Q: The target is a DUF2487 domain-containing protein from Bacillaceae, with this sequence: MKWTAKDVDMYQQAKEYVDTALVPCVPIGITNMKAFAEMSEHTLFIANEVERQFKGRVMLFPPLTYFVQEQIQARVYEWINMLKQAGFQHICFLTSHADIADESFVYVPALPLEHADGAYKQKVMRQQVEQVMDALVAKWTLKN

The starting minibinder is: MSRMARIALDHLREIAERKGKEFKPREVRIEPNSPFGPDYPLVRVKLEDAELFVAILKTEEEAEELKRILESL

A: All structures and outcomes here are computed, not measured, so real binding may differ.

Q: Is the binder mutant P35E, F53Y, V54A a gain or a loss for binding?

A: A predicted loss. Binder residue 35 trades packing on target Met10 for a salt bridge to Lys55. Residue 53 leaves target Tyr17 for Met1, Met10, Lys55 and Gly56, while residue 54 makes no steady contact either way. The binder shifts, breaking salt bridges to target Glu130 and Arg57. No single mutation can be blamed.

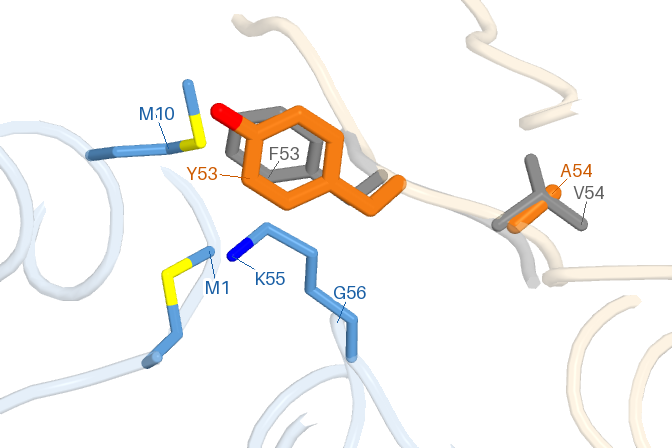
F53Y and V54A, with the old binder laid onto the new pose: old side chains gray, new ones orange, and target Met1, Met10, Lys55 and Gly56 blue. Each close-up shows one of several predicted models, with close polar atoms joined by dashes; a bond that most other predictions lack is treated as absent in the text.

Q: Assume P35M is introduced. Is binding predicted to drop?

A: Yes, sharply. The parent's Pro35 rests against target Met10, but the mutant cannot be placed reliably. Proline's rigid ring may help shape this loop.

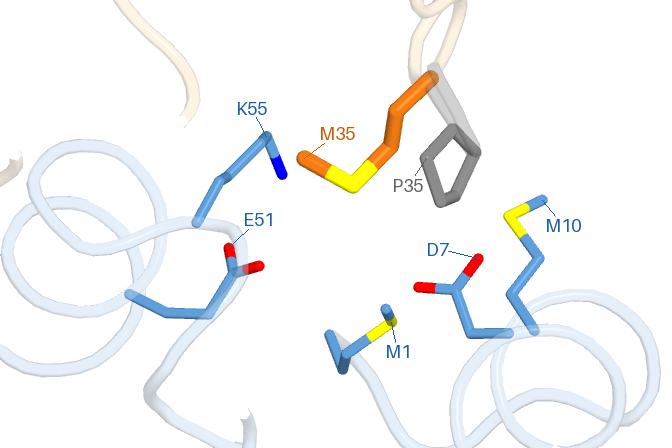
P35M laid onto the parent's pose, near target Met1, Met10 and Lys55.

Q: Does F53E leave binding increased, decreased or unchanged?

A: Decreased, in the prediction. Binder Phe53 packs against target Tyr17 and hydrogen-bonds to it through the backbone. Glutamate lies against target Met10 and Lys55 instead, and the binder shifts, again losing the Glu130 and Arg57 bridges. A charge seems a poor substitute for this nonpolar strand residue.

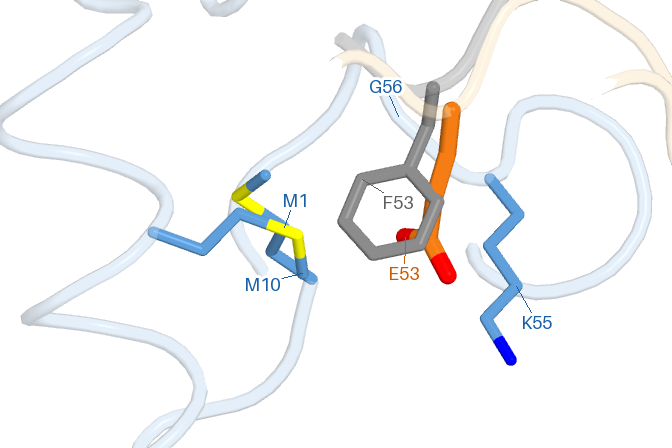
F53E near target Met10 and Lys55, with the old binder laid onto the new pose.

Q: Should I worry about K58Y?

A: No, predicted binding stays about level. This binder loop residue exchanges packing on target Gln53 for packing on Arg52, apparently an even trade. The parent stays.

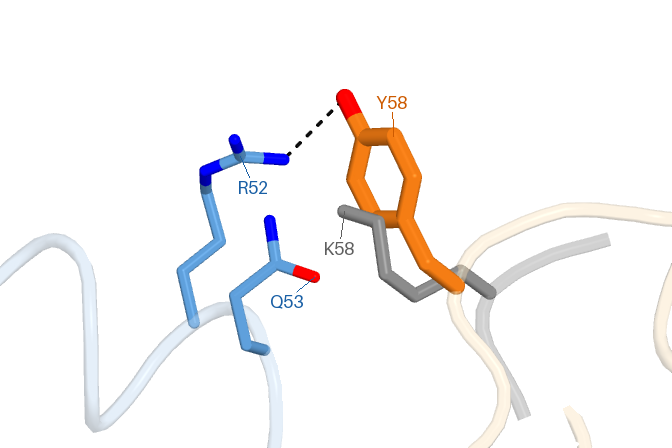
K58Y beside target Arg52 and Gln53.

Q: Would you call M4I, L52Q, F53L a gain or a loss?

A: A predicted wash, so none is kept. Binder Ile4 covers target Phe54 as methionine does, while residues 52 and 53 lose touch with target Tyr17. The binder repositions, bringing its Ala55 onto that tyrosine and its Leu42 onto target Met10, which may compensate.

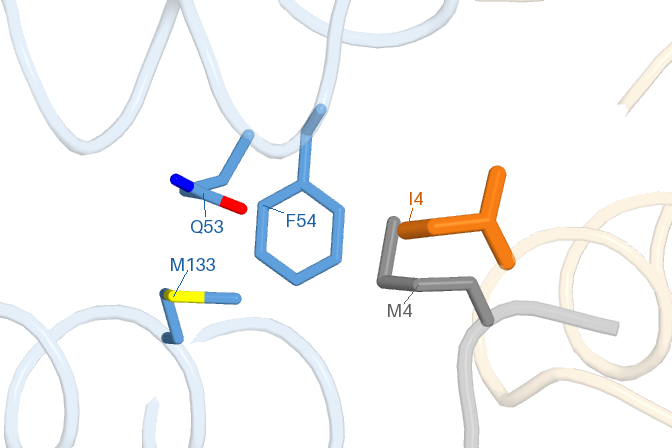
M4I near target Gln53, Phe54 and Met133.

Q: Suppose I15R is introduced. Is binding expected to fall?

A: Yes, steeply. The parent's Ile15, on the first helix, lies against target Tyr17, and with arginine no dependable pose emerges. A long, charged side chain probably suits that aromatic ring less than a compact, nonpolar one.

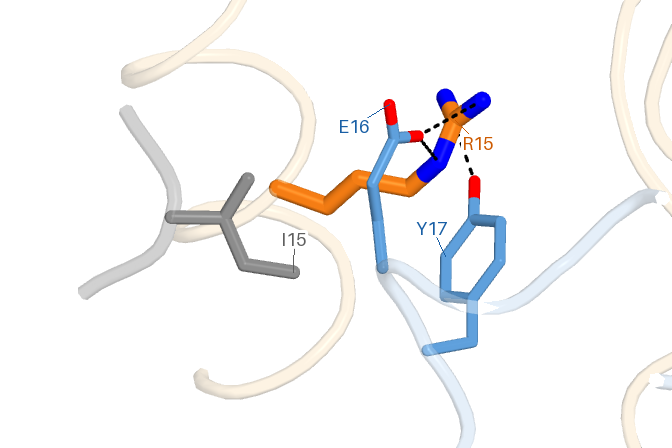
I15R beside target Glu16 and Tyr17.

Q: How would you classify I15K, R18H, E51G?

A: Predicted binding is greatly decreased. In the parent, Ile15 meets target Tyr17, Glu51 grazes it, and Arg18 hydrogen-bonds to target Gln89. The mutant's placement is uncertain. Another positive charge at position 15 is a plausible cause, though the other mutations may contribute.

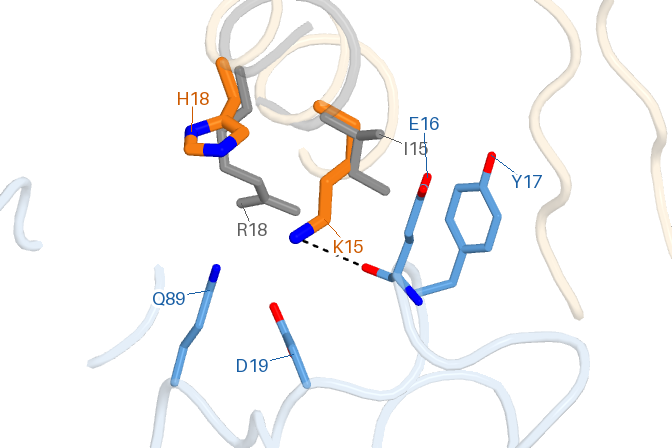
I15K and R18H near target Glu16, Tyr17, Asp19 and Gln89.

Q: Is R3T, Y40M cause for concern?

A: Yes, binding is predicted to worsen. Binder Arg3 forms salt bridges with target Glu130 and Asp134, which short, neutral threonine cannot. Binder residue 40 leaves target Lys55 and only brushes Arg52 and Gln53, and the pose shifts. Either loss could matter.

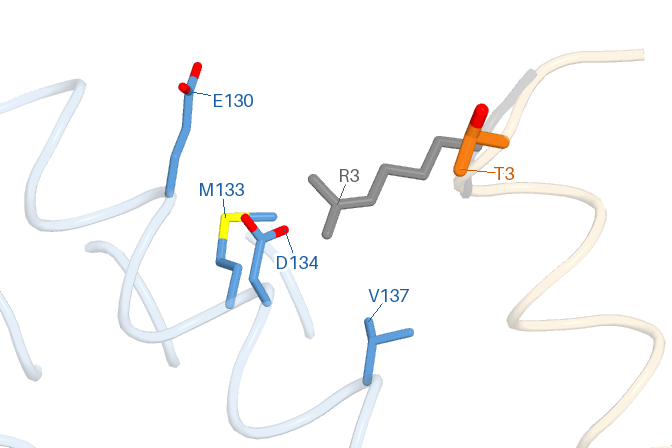
R3T near target Glu130, Met133, Asp134 and Val137.

Q: Is D10N, I15V, Y40H a gain or a loss, in your view?

A: A predicted gain, and this mutant becomes the parent. Binder Val15 keeps the contact with target Tyr17 and adds Glu16, while binder His40 keeps target Lys55 and adds Arg52. Binder residue 10 has no steady contact before or after. Valine preserves the branched, nonpolar character that position 15 seems to need, but the credit cannot be divided.

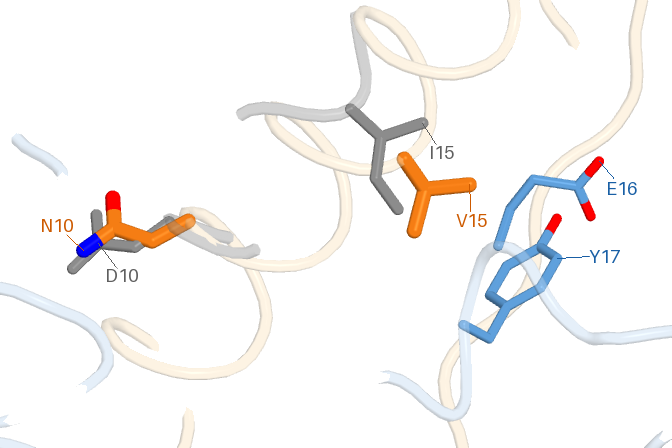
I15V and D10N, with target Glu16 and Tyr17.

Q: With H11E, F53I, K58H, is binding predicted to drop?

A: Yes, by a lot, and the pose is unresolved. The parent's His11 hydrogen-bonds to the backbone of target Tyr17 and packs against Tyr17 and Arg57. Its Phe53 also holds Tyr17, and its Lys58 hydrogen-bonds to target Gln53. Glutamate might be repelled by target Asp19, but all three contact sites change at once.

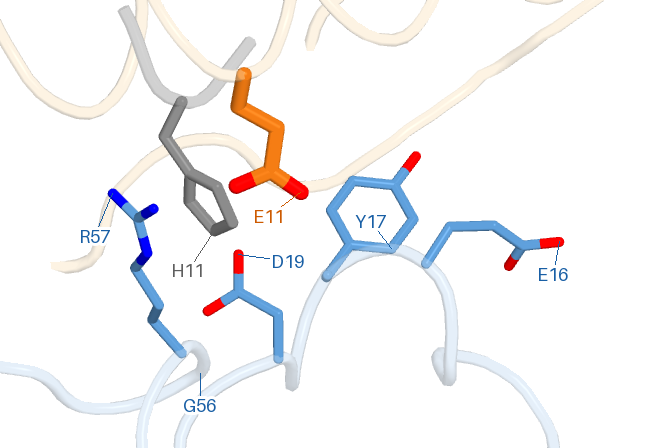
H11E laid onto the parent's pose, near target Tyr17, Asp19 and Arg57.

Q: Increased, decreased or unchanged for F36Y, A55S?

A: Predicted binding is increased, and both mutations carry forward. Binder Tyr36 covers target Met1, Met10, Lys55 and Gly56, just as phenylalanine does. Binder Ala55 only skims target Lys55, whereas serine hydrogen-bonds to its backbone. That bond may explain the gain, though A55S is not tested alone.

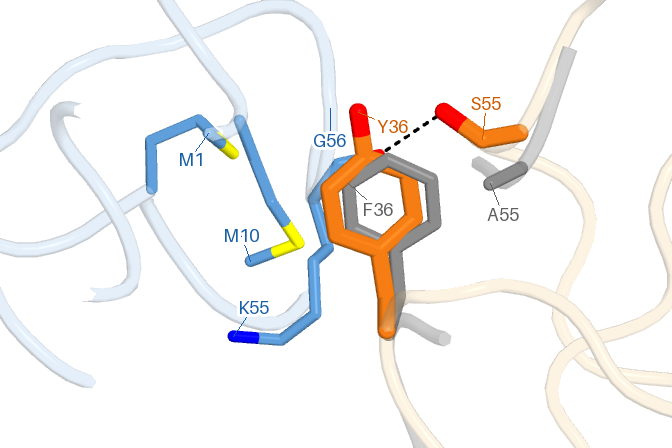
F36Y and A55S with target Met1, Met10, Lys55 and Gly56.

Q: Should I be uneasy about I7M, K19R?

A: Yes, binding is predicted to worsen greatly. Binder Met7 still occupies isoleucine's patch of target Phe54, Val137 and Trp140. Binder Arg19 keeps lysine's salt bridge to target Glu16 but no longer packs on Tyr17. Elsewhere, binder Met4 loses target Phe54, and binder Phe53 loses its backbone bond to Tyr17. Flexible methionine may seat the helix differently from branched isoleucine.

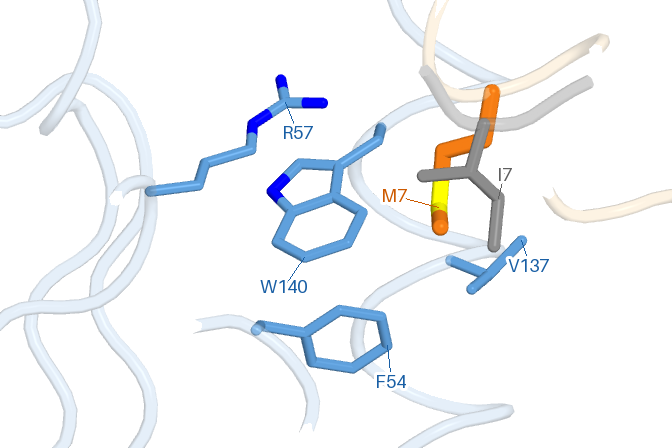
I7M among target Phe54, Arg57, Val137 and Trp140.

Q: Is K19R, F53M a gain or a loss?

A: A predicted loss. Binder Arg19 keeps the bridge to target Glu16 and replaces packing on Tyr17 with a hydrogen bond. Binder Met53 retains phenylalanine's contacts with Tyr17. However, binder Ser55 loses its bond to the target backbone, which may contribute.

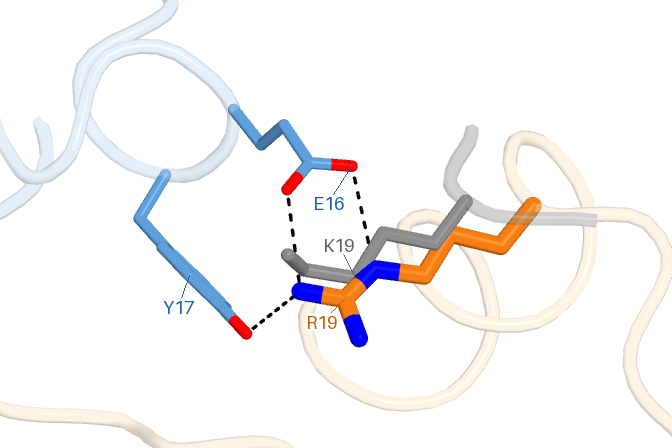
K19R beside target Glu16 and Tyr17.

Q: Assume R18T, Y36P, F53Y. Is binding expected to drop?

A: Yes, severely, with no trustworthy pose. The parent's Arg18 bridges to target Asp19 and bonds to the Glu16 backbone, its Tyr36 covers the patch around target Met10, and its Phe53 meets target Tyr17. Threonine removes a charge and proline a broad ring, but their effects cannot be separated from that of F53Y.

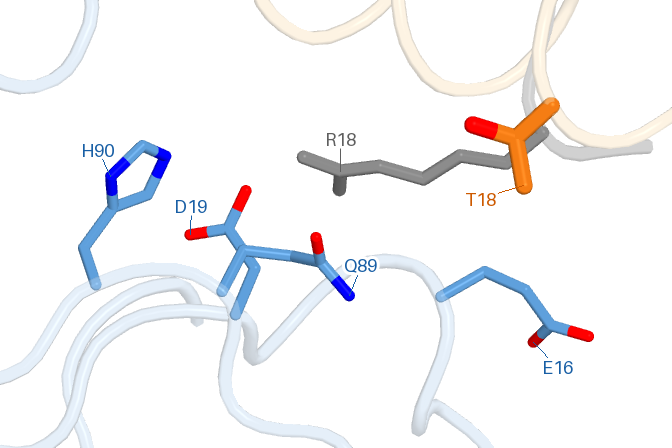
R18T laid onto the parent's pose, near target Glu16, Asp19 and Gln89.

Q: How would you classify K19R alone?

A: Predicted binding is decreased. The salt bridge to target Glu16 survives, while packing on Tyr17 gives way to a hydrogen bond, so lysine may simply fit that ring better. This suggests that K19R could account for the loss seen with F53M, and that I7M adds harm of its own.

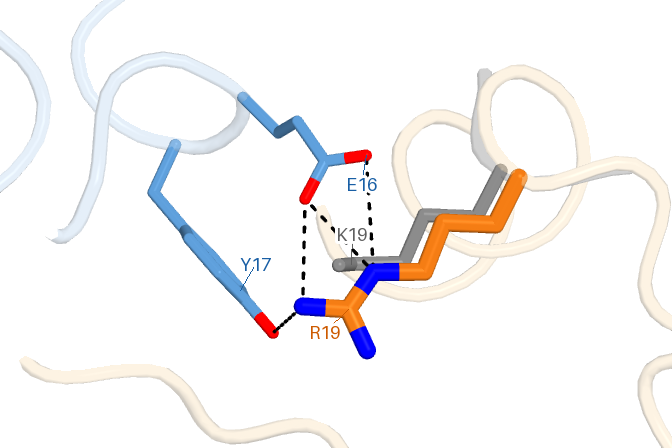
K19R with target Glu16 and Tyr17.

Q: Should I worry about I56F?

A: No, it is predicted to enhance binding, and it joins the parent. Binder Ile56 contacts target Phe54, while phenylalanine reaches both Phe54 and Arg57. Its flat ring plausibly suits an aromatic neighbour and arginine's planar end. Binder His11 also gains a hydrogen bond to target Arg57, and binder Arg18 regains one to target Gln89.

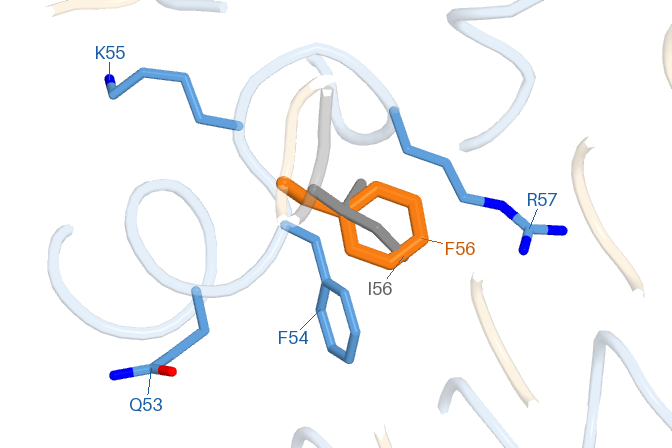
I56F near target Gln53, Phe54, Lys55 and Arg57.

Q: Would you call H11Y, F53W, F56L a gain or a loss?

A: A predicted loss. Binder Tyr11 keeps histidine's packing and its bond to the target Tyr17 backbone, but swaps the bond to Arg57 for one to the Gly56 backbone. Binder Trp53 touches target Ala14 and Tyr17 without the backbone bond, while binder Leu56 keeps phenylalanine's partners. Binder Ile7 also loses target Phe54. The larger rings may disturb the fit, though no mutation is isolated.

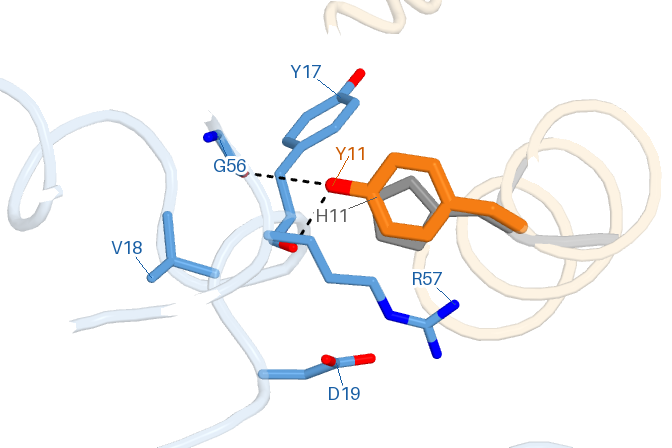
H11Y near target Tyr17, Asp19, Gly56 and Arg57.

Q: Which design is best overall?

A: The one carrying D10N, I15V, F36Y, Y40H, A55S and I56F. It is predicted to bind far better than the start, with a confidently modelled interface. Its sequence is: MSRMARIALNHLREVAERKGKEFKPREVRIEPNSPYGPDHPLVRVKLEDAELFVSFLKTEEEAEELKRILESL

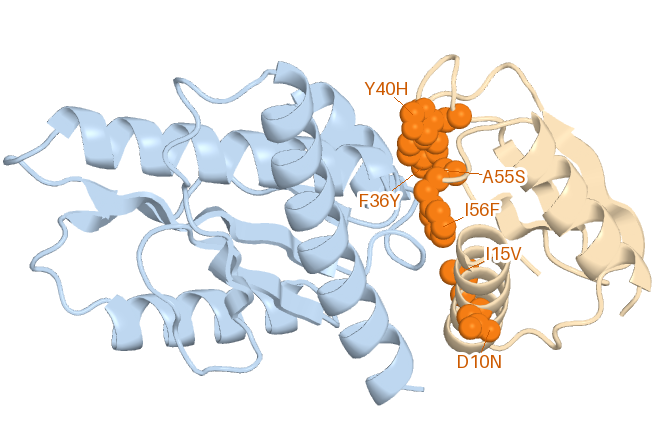
The final complex, with the target pale blue, the binder pale orange and side chains that differ from the start as orange spheres.

Q: What does this target want from a binder?

A: The predictions favor surrounding target Tyr17 with binder His11, a branched nonpolar residue at 15, Lys19 and Phe53, where methionine may also serve. They favor binder Met4, Ile7 and an aromatic residue at 56 against target Phe54, with Ile7 also reaching Val137 and Trp140. Binder Arg3 and Arg18 pair with target Asp134 and Asp19. Along the target's Met10 and Lys55, the best design uses Pro35, a ring at 36, His40 and a backbone-bonding Ser55, although I56F is the only gain shown in isolation.

The predictions disfavor positive charge at binder position 15, glutamate at 53, arginine at 19, replacing Pro35 and probably methionine at 7.